The target is an SRPBCC family protein.

Target sequence: MGIITQQINLDAGIEKVWSFITHPDNFPKYVYGYSGGGAISSHKTGLGATYEWYGKIGPLKLKSVEEVVAWEKHKRVAYRGKLFGIAFNSSMDVKKMRKNQTQLRVSIQYSIPWLLGGKITDTLLIQKIVQSYVSHSLDQLRIIISHDSRSQ

Starting binder sequence: GSEDELYDLKIFMYGEVENPDRLTRFVKKPGLSKERIIEKIKEEIPEVESVELEGVEELPDGIFIAQAKAKFKDGKVKEMVFFLSLKKKKQ

Folding the sequences together gives this model.
């Protein structure tokens, strides 16, 4: 069982941050490794919203189906999903820090993956991959949010 | 080559894949030669007789993924991926 948590500050108000990070149309803009997908439920946000997404790690084609299992508007969204057939849970928590600054905390809890006909010899390096993908996603989000604020 | 002695190359995860995308390039980095990757695969999996390395891509933060066709001593051929870390040795 692996757990990672990362946190950044974003230069925008909480309503803008929340609406951006939770809407599936924005996932391709900031989620590192995302290559396609969308909502497969009738509603696109809120409790029970379900997303299918595709991504790549080198030659590996990833498919995930994720469901929103907790939704506290302008506070927390949590997801349950599968990647490589393995369950994971993730969350995004937002908190107002000051006028036009929002703290975003991302947490991912995942099972150590099993590969057919293979082996895992260092789980800390697996954690490093997860941390790197999250860190790159948060860096991209910070860039996007900063440019939007500057252009207004 | 000689820069292999300056870097630690380690396989930390590998497995068989079905219908992977084909890698089209071999990333060039000190310590990340094709020969060294093949050597590490054979060390990690003694049942492998030969390796056809098909491509190597860089992932974030000094992590790489290699795609290879591995021929086993029992005659089976498997399409595999290997996750590699490359770290400069402390001197």

All structures, and all gains or losses in binding, are computed rather than measured.

How does G15Q+I63L affect the starting binder, the initial incumbent?

Prediction: The mutant is predicted to be neutral, so the incumbent stays. In strand 1, Q15 rests against target L115, which glycine only grazed. In strand 3, L63 meets target K128 and I129 as isoleucine did, consistent with their similar size and hydrophobicity.

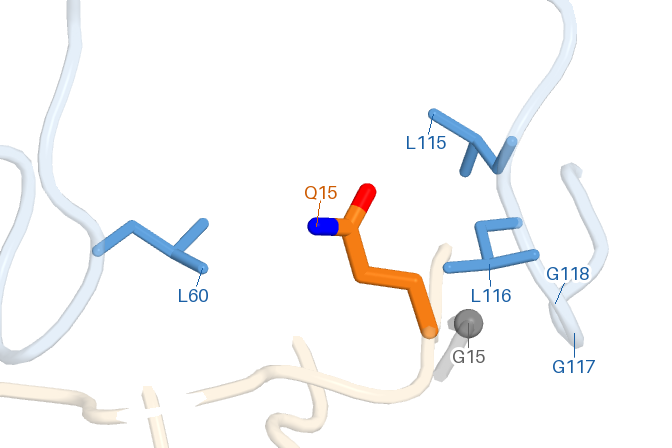
G15Q near target L60 and L115–G118, with the old side chain gray, the new one orange and target residues blue. Throughout, dashed lines are the polar contacts of just the one model drawn; the text counts only contacts that most of the models share.

What does F12L+V81W do?

Prediction: It is predicted to be deleterious and is dropped. Binder F12 in strand 1 lay against target L125, I126 and I129, and V81 in strand 4 against target L60. The mutant cannot be placed reliably, so lost packing at 12 or crowding at 81 is only conjecture.

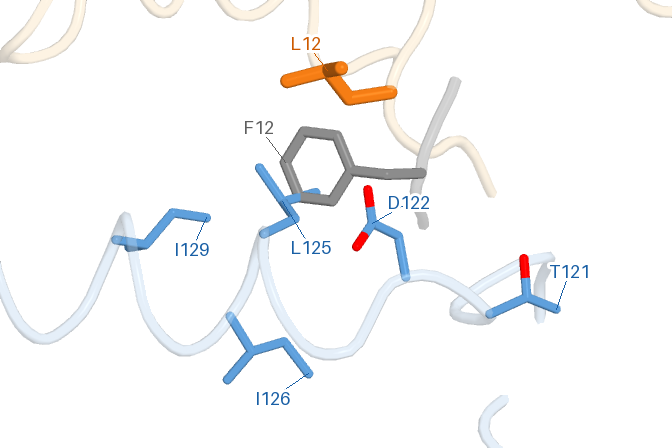
F12L near target T121, D122, L125, I126 and I129.

How does I63W compare with the incumbent?

Prediction: Tryptophan is predicted to be deleterious here and is not kept. Binder I63 touched target K128 and I129. The bulkier ring may fit poorly in this design, but no dependable model of the complex shows why.

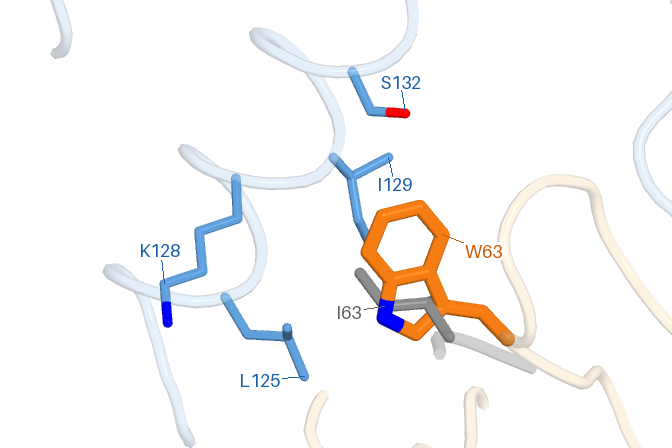
I63W near target L125, K128, I129 and S132.

What follows from G15F+L59V?

Prediction: Predicted to be beneficial, this mutant becomes the incumbent. Where glycine offered no side chain, F15 reaches target L60 and L115, plausibly burying their hydrophobic surfaces, although binder V17 and I65 lose contact with target L60. In strand 2, V59 keeps leucine's contact with target I57. Neither mutation can be credited alone.

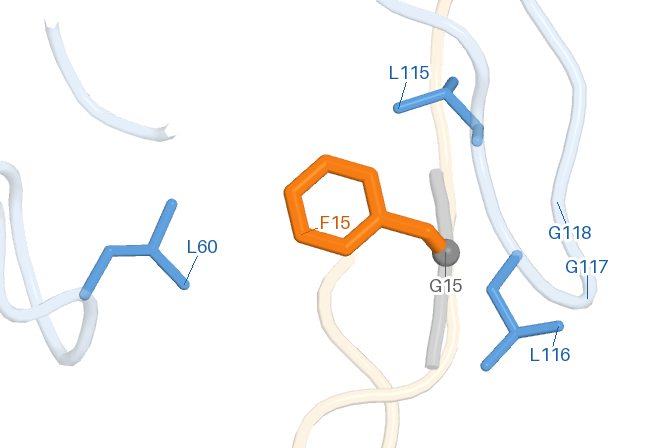
G15F near target L60 and L115–G118.

How does F15L+P20L fare?

Prediction: The pair is predicted to be deleterious, leaving the incumbent in place. L15 keeps target L115 but trades target L60 for F84, while binder loop residue 20 shifts from target P59 to L60. The broad aromatic ring, the rigid proline or both may suit this patch better.

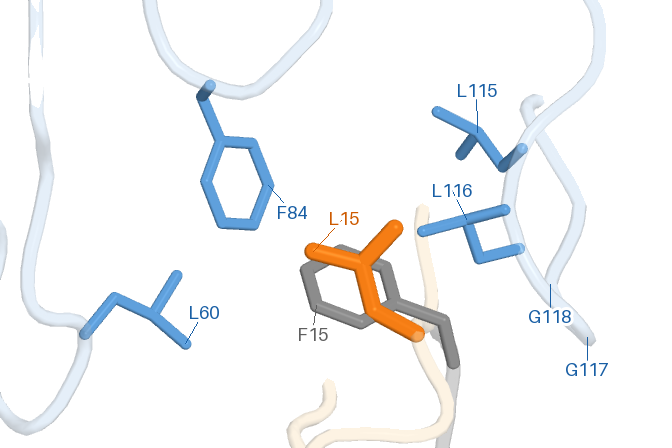
F15L near target L60, F84 and L115–G118.

What happens with P20D+I63A?

Prediction: It is predicted to be strongly deleterious and is discarded. No trustworthy bound structure emerges. Aspartate puts a charge where proline met target P59, and alanine removes most of the side chain that met target K128 and I129. Either could cost nonpolar packing.

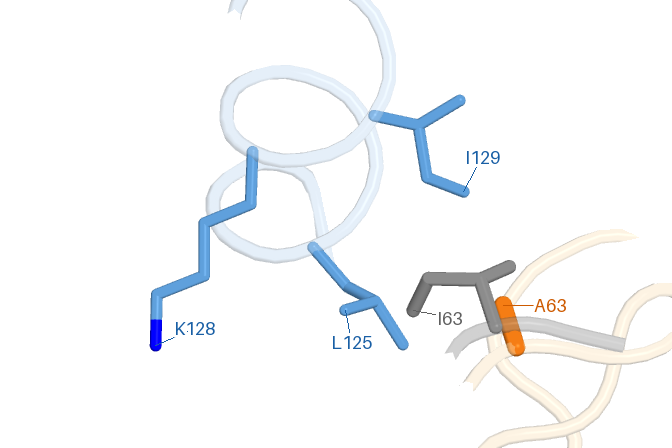
I63A near target L125, K128 and I129.

What is the effect of F12M+E57N?

Prediction: The incumbent stays, as the mutant is predicted to be deleterious. M12 retains backbone hydrogen bonds to target T121 and adds one to D122, but no longer reaches target I129. Binder K10 loses its salt bridge to target D122, and N57 gives up a faint contact with target G58. Flexible methionine may cover the target helix less well than a ring.

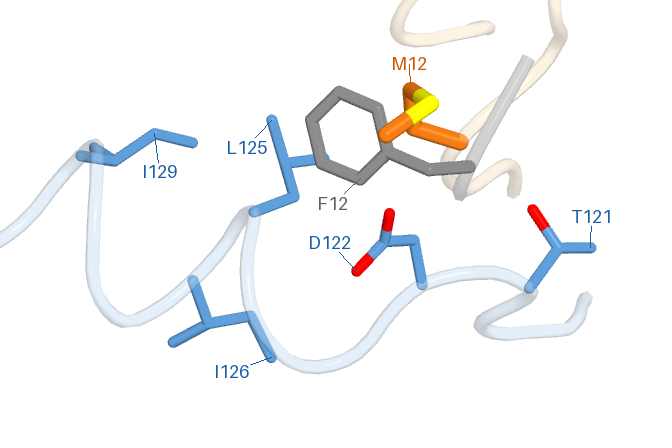
F12M near target T121, D122, L125, I126 and I129.

How does E54I+V59L+P60L change matters?

Prediction: This trio in strand 2 is predicted to be beneficial and is carried forward. Binder P60 touched target S132 and Y133; its leucine replacement meets S132 and I129, perhaps improving hydrophobic packing. The restored binder L59 still contacts target I57, and binder I65 moves from target I57 to L60. Binder residue 54 has no lasting target contact before or after, and each mutation's share is unresolved.

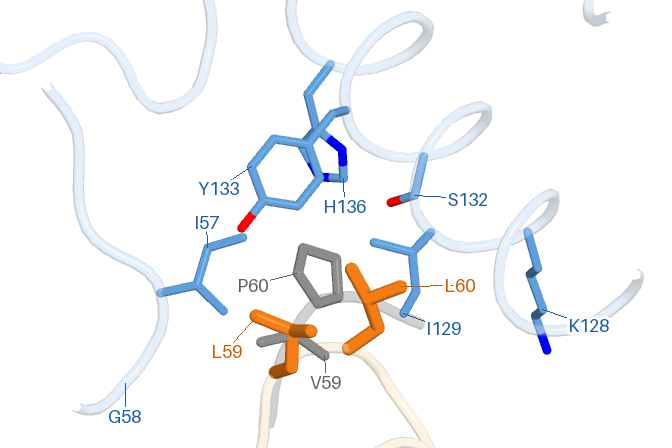
P60L and V59L near target I57, I129, S132, Y133 and H136.

What about L6K+S85A?

Prediction: These mutations are predicted to be neutral and are not adopted. Binder residue 6, in helix 1, has no steady target partner in either form. In strand 4, A85 settles against target L125, which serine only brushed, with no evident net gain.

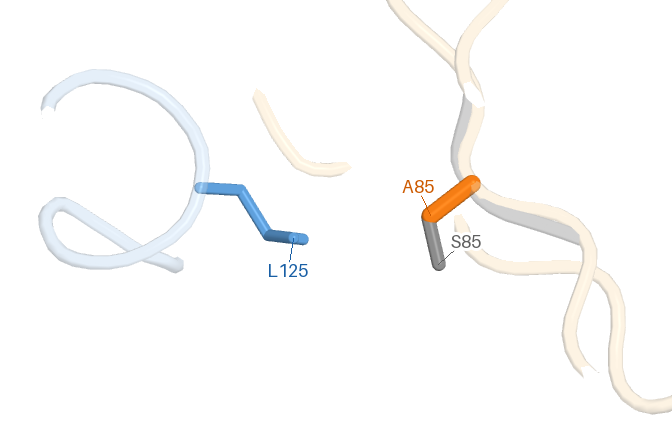
S85A near target L125.

What comes of D61T+V81R?

Prediction: The combination is predicted to be strongly deleterious and is rejected. Valine sat against target L60, whereas R81 hardly reaches it; a long, charged side chain probably suits this nonpolar patch poorly. Binder F15 also loses target L60, and N19 loses its hydrogen bond to target K61. Binder loop residue T61 drops a marginal contact with target K128 and may share the blame.

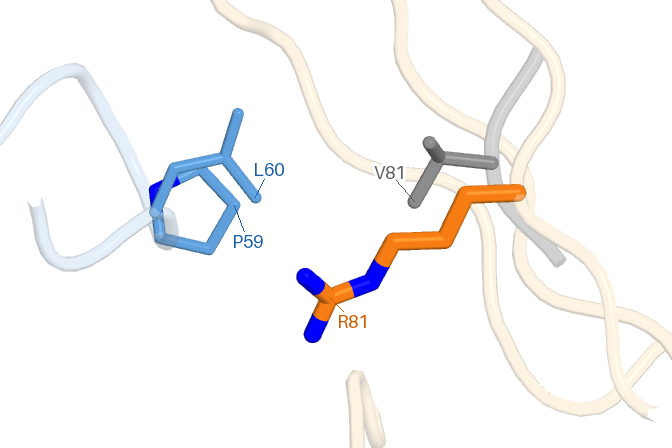
V81R near target P59 and L60.

Where does E44I+I63L+V81M stand?

Prediction: It is predicted to be deleterious, so the incumbent holds. In helix 2, uncharged I44 cannot replace glutamate's salt bridge to target K119. L63 keeps target K128 but loses I129. M81 touches target P59 as well as L60, while binder P20 and Q67 lose P59. Any of these losses could matter.

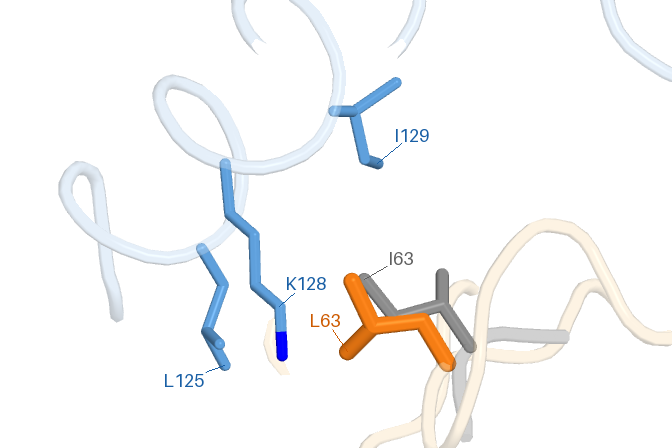
I63L near target L125, K128 and I129.

How does the binder respond to F12Y+I65E+F83Y?

Prediction: The mutant is predicted to be strongly deleterious and is set aside. F12 met target L125, I126 and I129; I65 in strand 3 met target P59 and L60; F83 in strand 4 met target L60 and I129. The new arrangement is too uncertain to read, but burying two hydroxyls and a charge against nonpolar partners is likely costly.

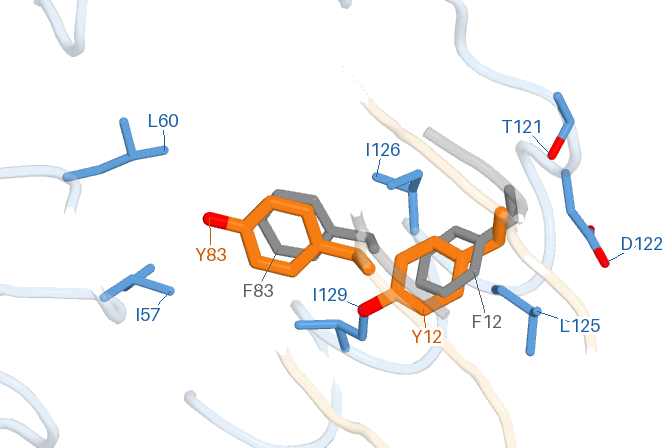
F12Y and F83Y near target I57, L60, L125, I126 and I129.

What results from F12L+Q67I?

Prediction: This pair is predicted to be deleterious and is not retained. L12 preserves the backbone bonds to target T121 but loses target I126 and I129, and binder K10 loses its salt bridge to target D122. In strand 3, I67 contacts target P59 as glutamine did. The resemblance to the methionine mutant suggests that phenylalanine's reach matters.

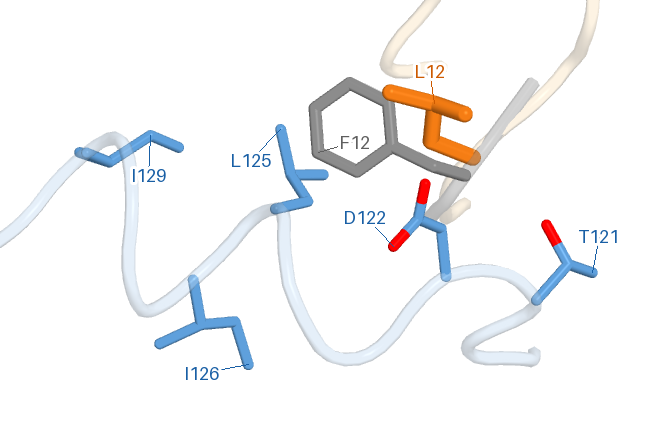
F12L near target T121, D122, L125, I126 and I129.

What does I63W do in the present incumbent?

Prediction: It is predicted to be strongly beneficial, giving a new incumbent. W63 keeps target K128 and I129, adds L125 and hydrogen-bonds to S132. Its broad ring with a polar NH seems suited to this partly polar helix face, even though binder K10 loses its salt bridge to target D122. The same mutation was predicted to be deleterious before G15F, E54I and P60L were present, so context matters, though the contacts do not reveal which difference is responsible.

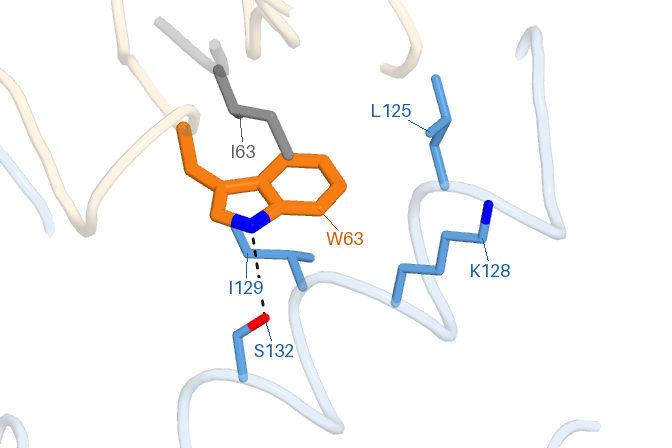
I63W near target L125, K128, I129 and S132.

How does F12K+E16I turn out?

Prediction: Predicted to be strongly deleterious, it leaves the incumbent unchanged. F12 lay against target D122, L125, I126 and I129, while E16, also in strand 1, shared a backbone hydrogen bond with target L116. The mutant has no reliable bound model. Lysine's charge is probably unwelcome among the hydrophobic residues, though E16I may contribute.

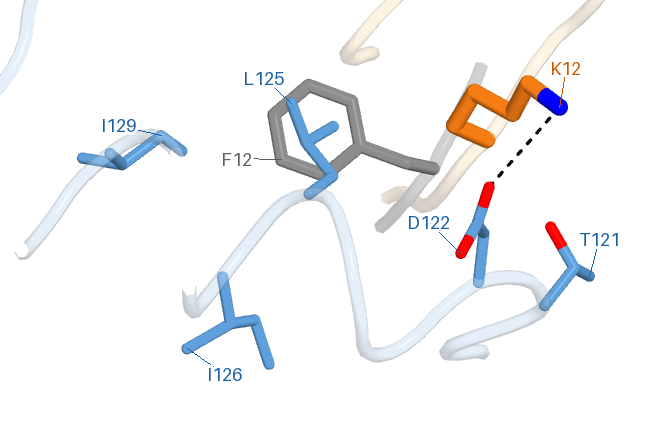
F12K near target T121, D122, L125, I126 and I129.

The best design overall carries G15F+E54I+P60L+I63W and is predicted to bind far better than the start.

Final sequence: GSEDELYDLKIFMYFEVENPDRLTRFVKKPGLSKERIIEKIKEEIPEVESVELIGVEELLDGWFIAQAKAKFKDGKVKEMVFFLSLKKKKQ

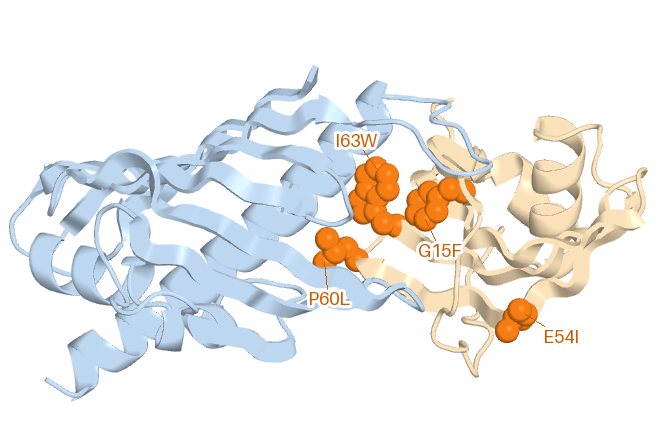
The final complex, with the target pale blue, the binder pale orange and side chains that differ from the start as orange spheres.

For this target, the predictions favor a binder whose strand 1 backbone hydrogen-bonds to the target loop at L116, K119, T121 and D122, flanked by hydrophobic packing. Against the target helix around L125 and I129, they favor phenylalanine at binder position 12 and, alongside the other retained mutations, tryptophan at 63, with binder L60 farther along the helix. Around target I57, P59 and L60, they favor binder F15 and the nonpolar P20, L59, I65, V81 and F83. Acidic binder D21 pairs with target K56 and K61, and E44 with target K119.

The predictions disfavor charged or more polar side chains at binder positions 12, 20, 65, 81 and 83, aliphatic replacements for F12 or F15, extra bulk at 81, alanine at 63 and loss of the acid at 44. These warnings all come from combined mutations, so each is an inference about its position.